# Substitutions in a nanobody against a CHC2 zinc finger protein

The target is a CHC2 zinc finger domain-containing protein from an unclassified Sphingomonas.

Target sequence: MPDLTELRALARAHVQLQDIVAETVDLSPQRSNLRGCCPFHPDTAAGLYVGANGHFHCFSCGSEGDVVDWTMRLYMIDEAGAIERLLPPAFGGGEGQPA

Starting nanobody, numbered sequentially: QVQLQESGGGLVQAGGSLRVSCAASGRTSSISIMAWFRQAPGKEREFLAAMLRKGKAIYGDSVRGRFTISRDYAKNSVDLQLDGLRPEDTAVYYCAALAFSDDSSSGPPTNYWGQGTQVTVSS

All structures and binding effects described here are predicted by computation, and none has been measured.

(1) The first mutant has glutamate in place of Ser29 in CDR1 and phenylalanine in place of Tyr59 in CDR2, and is predicted to bind more weakly than the starting design. Ser29 has no stable target contact and Tyr59 only grazes target Arg85, so the contacts do not explain the loss.

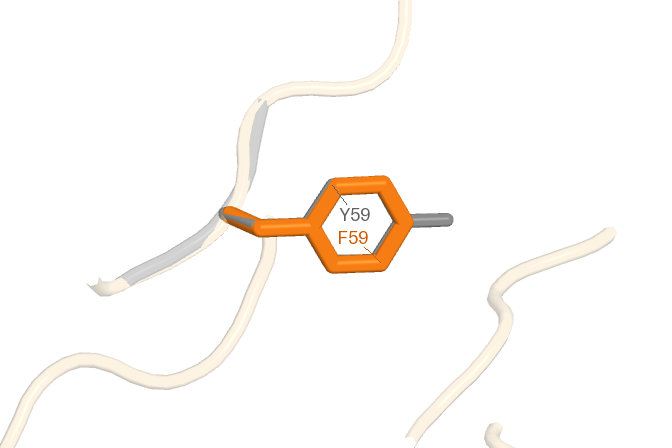
Phenylalanine in place of Tyr59, overlaid on the earlier pose, with the old side chain gray and the new one orange; target residues, blue elsewhere, are too distant to appear. Throughout, dashed lines are the polar contacts of just the one model drawn; the text goes by what most predictions agree on, which may be fewer bonds.

(2) Glutamate in place of Ala97 and isoleucine in place of Gly107, both in CDR3, are together predicted to be harmful. The original residues lightly touch target Met76 and Cys61, respectively. The mutant cannot be placed reliably on the target, possibly because larger side chains crowd these sites.

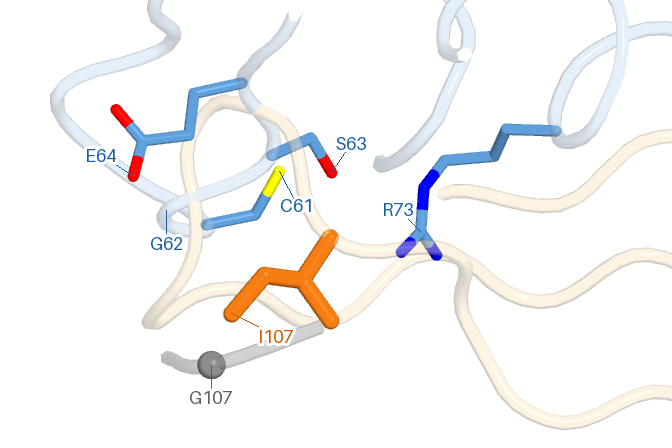
Isoleucine in place of Gly107, overlaid on the earlier pose near target Cys61, Ser63 and Arg73.

(3) With lysine in place of both Tyr59 and Ala97, the nanobody is predicted to bind more weakly. Neither original residue makes much contact. Mutants with either charge at position 97 have now lost ground, which may reflect a nonpolar setting near target Met76, although each carries a second substitution.

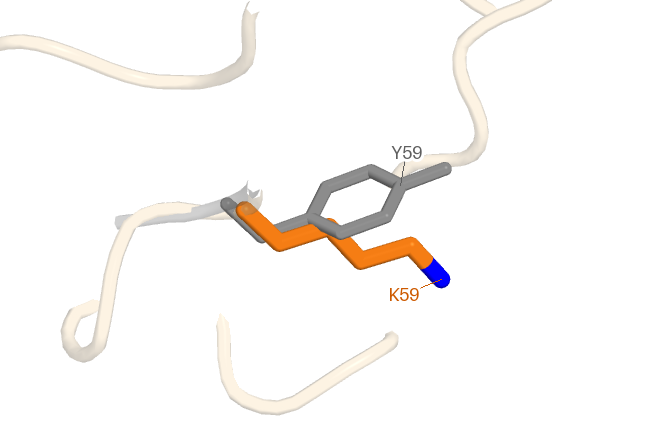
Lysine in place of Tyr59, overlaid on the earlier pose, with no target residue near enough to show.

(4) Threonine in place of Ile33 in CDR1, with tyrosine in place of Pro109 in CDR3, is predicted to be harmful. Ile33 lies against target Phe40, Leu74 and Met76, and Pro109 against target Arg73. No dependable complex emerges, but a smaller, polar threonine would probably cover that hydrophobic patch less well.

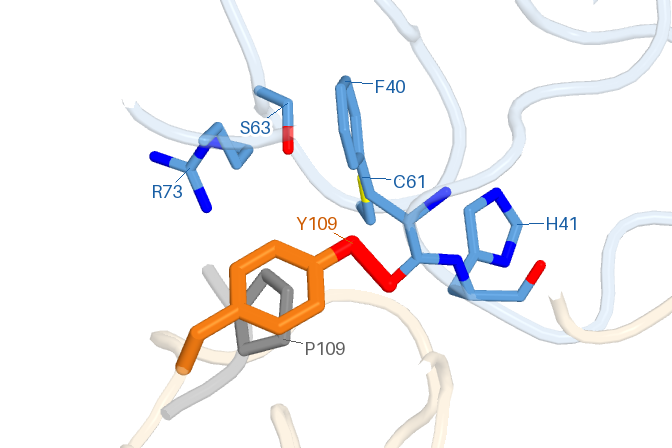
Tyrosine in place of Pro109, with target Phe40, His41, Cys61 and Arg73.

(5) A CDR3 mutant with phenylalanine in place of Ser106 and tyrosine in place of Pro109 is predicted to bind more weakly. Ser106 only skims target Ser60 and Cys61, and the new contacts are uncertain. Both Tyr109 mutants fare poorly, suggesting that the rigid proline helps shape the loop, though neither isolates it.

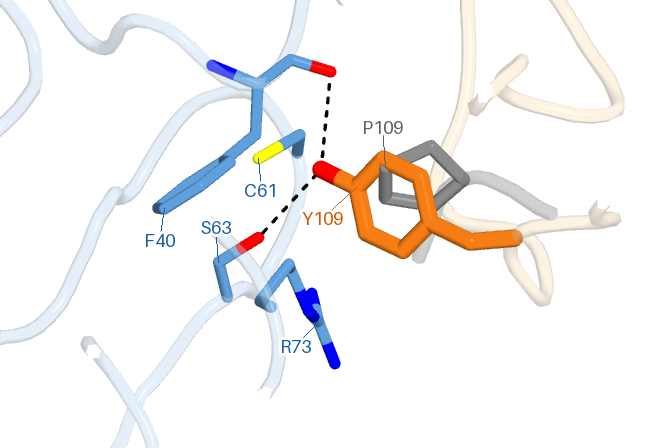
Tyrosine in place of Pro109, with target Phe40, Cys61, Ser63 and Arg73.

(6) Isoleucine in place of Tyr59 and valine in place of Gly107 are predicted to be harmful as a pair. The original contacts, with target Arg85 and Cys61, are too slight to account for this. Glycine may allow a loop conformation that branched residues such as valine and isoleucine resist.

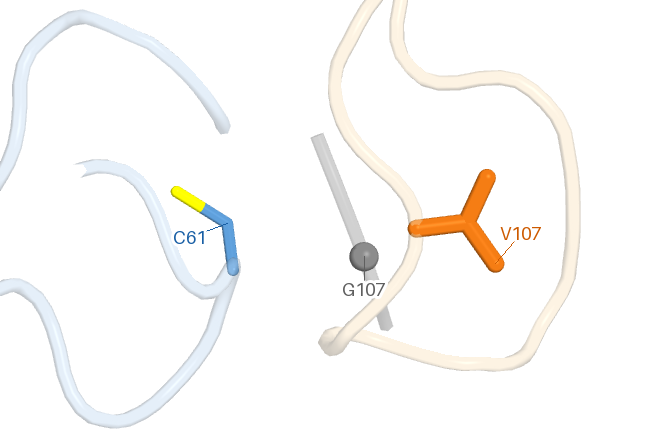
Valine in place of Gly107, beside target Cys61.

(7) Valine in place of Lys56 in CDR2 and leucine in place of Phe100 in CDR3 give a mutant predicted to bind more weakly, so the starting design remains the current lead. Lys56 hydrogen-bonds to the backbone of target Glu23 and rests on Thr24, while Phe100 covers target Phe40, His41, Pro42 and Cys61. The mutant's placement is uncertain, but valine has no side-chain donor and leucine lacks a broad aromatic face.

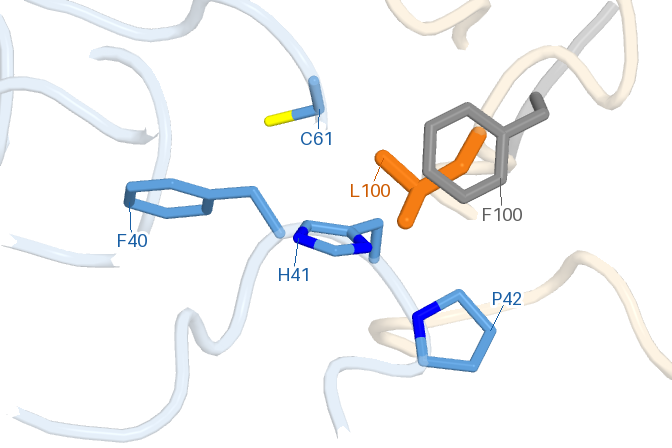
Leucine in place of Phe100, overlaid on the earlier pose beside target Phe40, His41, Pro42 and Cys61.

(8) With tryptophan in place of Arg53 in CDR2 and tyrosine in place of Phe100, the nanobody is predicted to bind far more tightly and becomes the current lead. Whereas Arg53 meets only target Pro42, Trp53 spreads across target Pro39, Pro42 and Asp43 and hydrogen-bonds to the backbone of Cys38 and His41. Tyr100 keeps target His41 and Cys61 but gives up Phe40 and Pro42. Elsewhere in the binder, Ser32 gains a hydrogen bond to the backbone of target Pro39, Pro109 reaches target Cys61, and Leu98 leaves target Met76. Aromatic rings stack well on prolines, which may explain the gain, although the two substitutions cannot be credited separately.

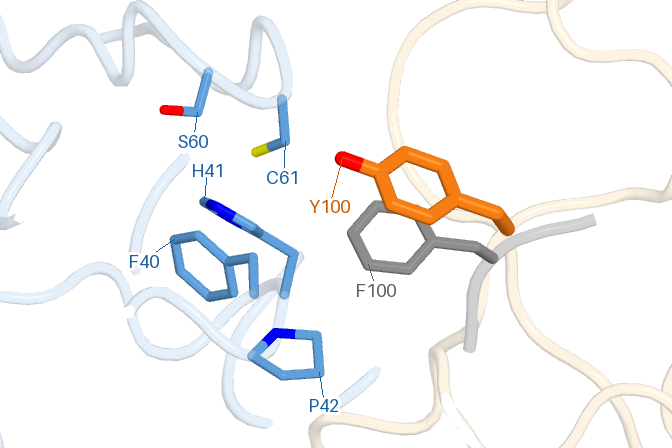
Tyrosine in place of Phe100, with target Phe40, His41, Pro42 and Cys61.

(9) Phenylalanine in place of Ser29 and leucine in place of Ser30, both in CDR1, are predicted to be strongly harmful relative to the current lead. Both serines brush target Pro42; Phe29 does no more, and Leu30 finds no lasting contact. Binder Ser32 loses its hydrogen bond to target Pro39, so the added bulk may disturb the loop without adding useful packing.

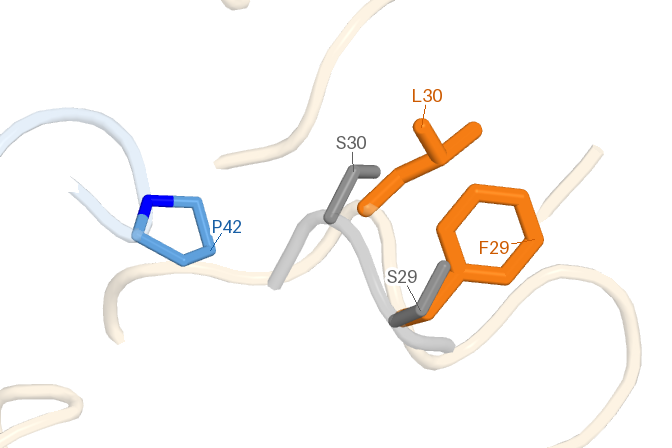
Phenylalanine in place of Ser29 and leucine in place of Ser30, near target Pro42.

(10) A mutant with leucine in place of Ile33 and arginine in place of Trp53 is predicted to bind far more weakly. It has no reliable bound arrangement. Restoring arginine removes the ring spanning target Pro39 and Pro42, and leucine's different branching may also fit poorly against target Phe40, Leu74 and Met76.

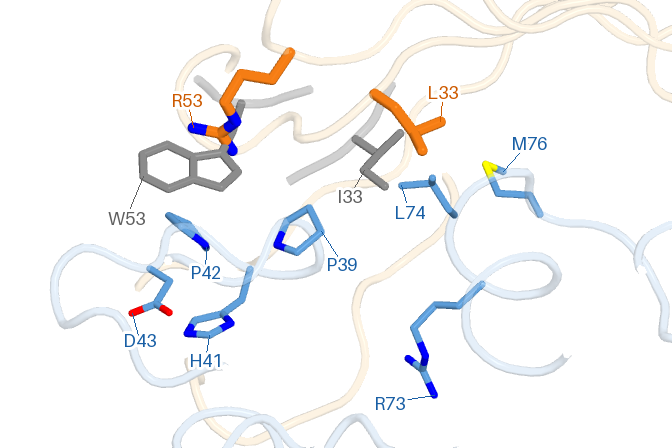
Leucine in place of Ile33 and arginine in place of Trp53, with target Pro39, Pro42, Leu74 and Met76.

(11) Leucine in place of Ser32 in CDR1, with valine in place of Ile58 in CDR2, is predicted to be very harmful. Ser32 sits against target Phe40 and His41 and hydrogen-bonds to the backbone of Pro39 and Phe40, a role that a bulky nonpolar side chain is unlikely to fill. Valine may also fall short of target Leu74 and Tyr75, which Ile58 contacts.

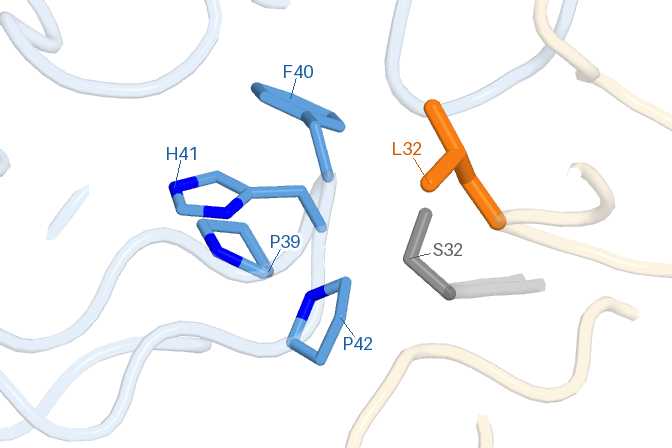
Leucine in place of Ser32, with target Pro39 through Pro42.

(12) With tyrosine in place of both Ser32 and Trp53, the nanobody is predicted to bind much more weakly. Both original residues hydrogen-bond to the target loop around Pro39, and the mutant's contacts cannot be assigned. Tyrosine may be too large for position 32 and cover less of the loop than tryptophan at 53.

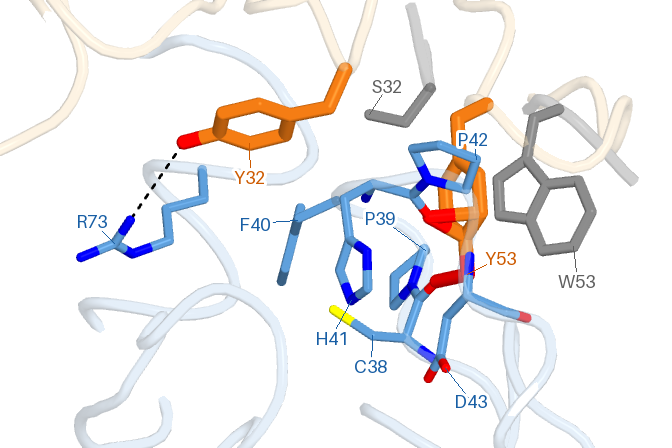
Tyrosine in place of Ser32 and Trp53, with target Cys38 through Asp43.

(13) Isoleucine in place of Tyr100 and tryptophan in place of Pro108 in CDR3 are predicted to be harmless but bring no gain, and are not carried forward. Ile100 retains target His41 but loses Cys61. Trp108 settles on target Gly62, which Pro108 only grazes, while binder Ile33 loses target Phe40. These changes may roughly cancel.

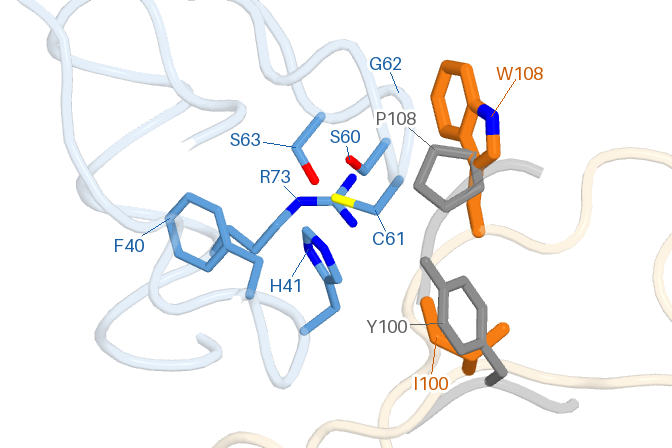
Isoleucine in place of Tyr100 and tryptophan in place of Pro108, with target His41, Cys61 and Gly62.

(14) Glycine in place of Leu52 in CDR2 and methionine in place of Pro108 are predicted to be strongly harmful. Leu52 contacts target Thr24 and Leu74, and glycine has no side chain to fill that space. Because the previous mutant tolerates a large residue at 108, position 52 is the likelier cause, though no trustworthy complex confirms it.

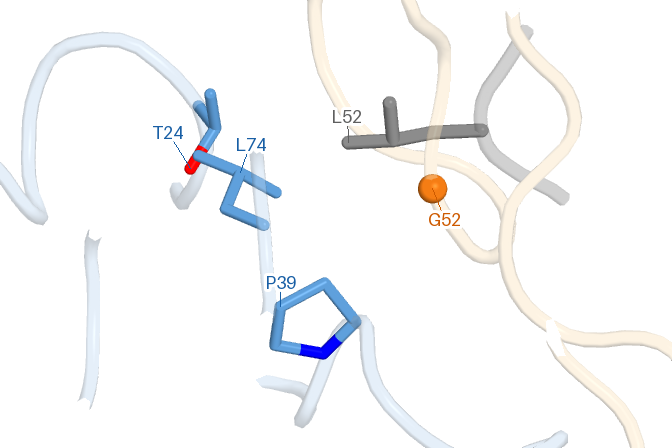
Glycine in place of Leu52, with target Thr24, Pro39 and Leu74.

(15) A mutant with tyrosine in place of Ile33 and proline in place of Lys56 is predicted to bind far more weakly. Its position on the target is unresolved. Tyrosine may overfill the space by target Phe40, Leu74 and Met76, while proline cannot donate a hydrogen bond to target Glu23 and may distort CDR2.

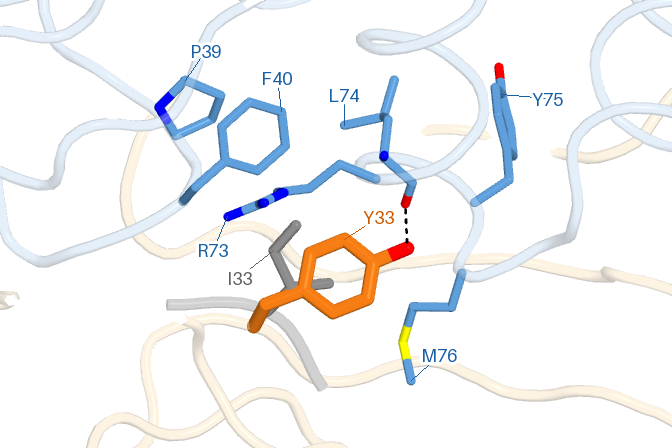
Tyrosine in place of Ile33, with target Phe40, Leu74 and Met76.

(16) Leucine in place of Ile58 and glutamine in place of Leu98 in CDR3 are together predicted to be helpful, and this mutant becomes the current lead. Leu58 keeps the contacts with target Leu74 and Tyr75. Gln98 exchanges leucine's contact with target Phe40 for a hydrogen bond to the backbone of Arg73. Binder Pro108 now rests on target Ser63, while Ser32 loses its bond to target Pro39. Pairing an amide with the target backbone plausibly helps, but Leu58 may also contribute.

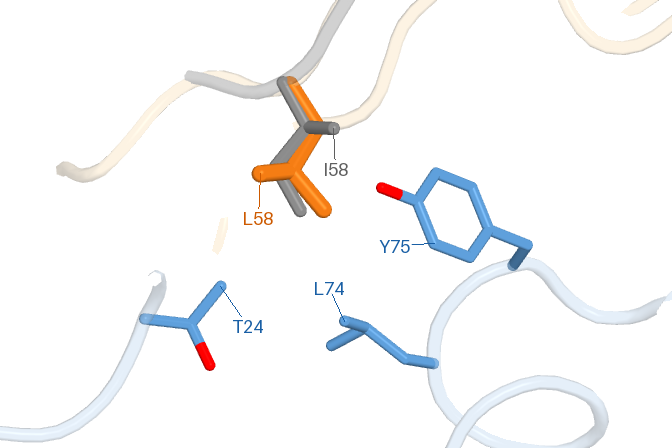
Leucine in place of Ile58, with target Thr24, Leu74 and Tyr75.

(17) Threonine in place of Ser32 and leucine in place of Ile33 are predicted to be very harmful. Both original residues contact target Phe40, Ser32 partly through a hydrogen bond to its backbone. That such conservative substitutions leave no convincing complex suggests a close fit, sensitive to an extra methyl group or a shifted branch.

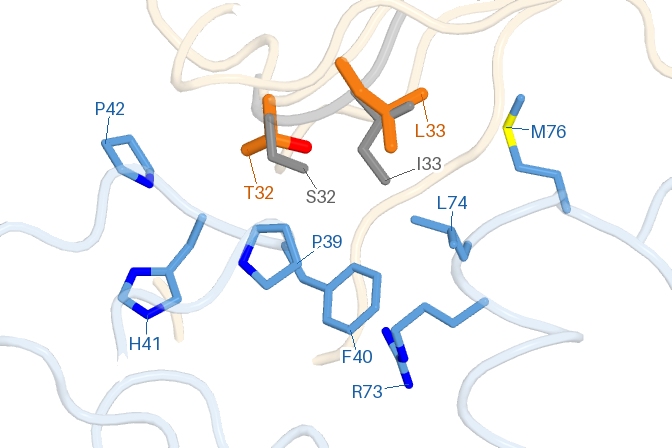
Threonine in place of Ser32 and leucine in place of Ile33, with target Phe40, His41, Leu74 and Met76.

(18) With arginine in place of Ile31 in CDR1 and asparagine in place of Gln98, the nanobody is predicted to bind much more weakly. Ile31 makes only marginal contact with target Pro42, and the new contacts are uncertain. Asparagine, one methylene shorter than glutamine, may miss the backbone of target Arg73, or arginine may unsettle CDR1.

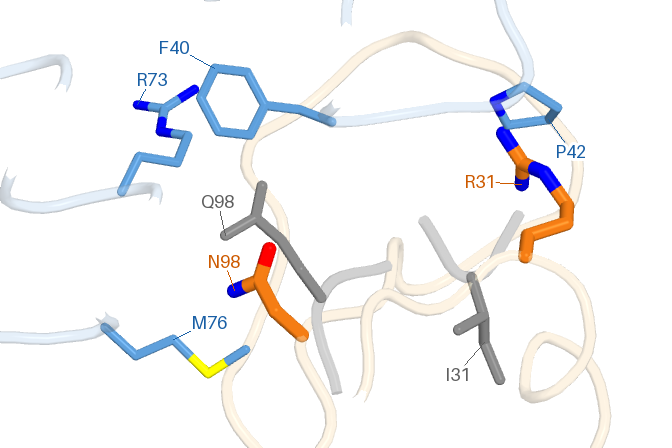
Arginine in place of Ile31 and asparagine in place of Gln98, with target Phe40, Pro42, Arg73 and Met76.

The best design overall is mutant 16, which carries Trp53, Leu58, Gln98 and Tyr100 and is predicted to bind far more tightly than the starting nanobody. Its interface is modelled with confidence.

Final sequence: QVQLQESGGGLVQAGGSLRVSCAASGRTSSISIMAWFRQAPGKEREFLAAMLWKGKALYGDSVRGRFTISRDYAKNSVDLQLDGLRPEDTAVYYCAAQAYSDDSSSGPPTNYWGQGTQVTVSS

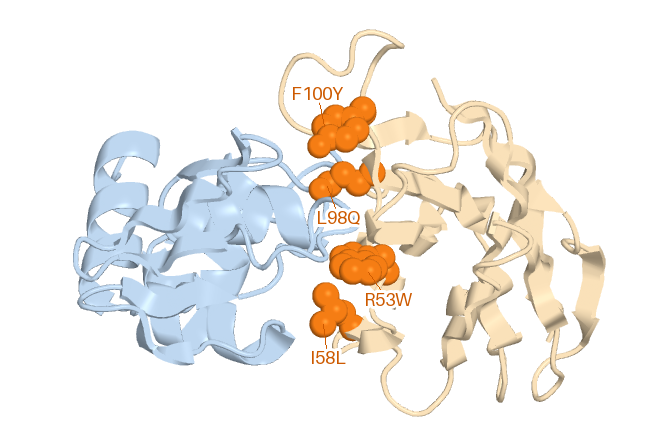
The final complex, with the target pale blue, the binder pale orange and the side chains that differ from the start as orange spheres.

The predictions favor a binder that covers target Leu74 through Ile77 with hydrophobic side chains, here Ile33, Ala35, Leu52, Leu58 and framework Phe37 and Phe47. Along the target loop from Pro39 to Pro42, they favor a small hydrogen-bonding serine at binder position 32 and the pairing of Trp53 with Tyr100. In the final model Trp53 keeps only its contact with target Pro42, so its packing is better supported than its hydrogen bonds. Position 100 also accepts isoleucine when paired with Trp108.

The predictions further favor, alongside Leu58, an amide at binder position 98 long enough to reach the backbone of target Arg73. Binder Lys56 rests on target Thr24, and Pro108 and Pro109 line target Cys61 through Ser63, with the Pro109 backbone also bonding to target Arg73. They disfavor reshaping binder positions 32 and 33, removing the side chain at 52, placing charge at 97, and adding bulk at 29, 30, 107 or 109, although each of these cautions rests on paired substitutions.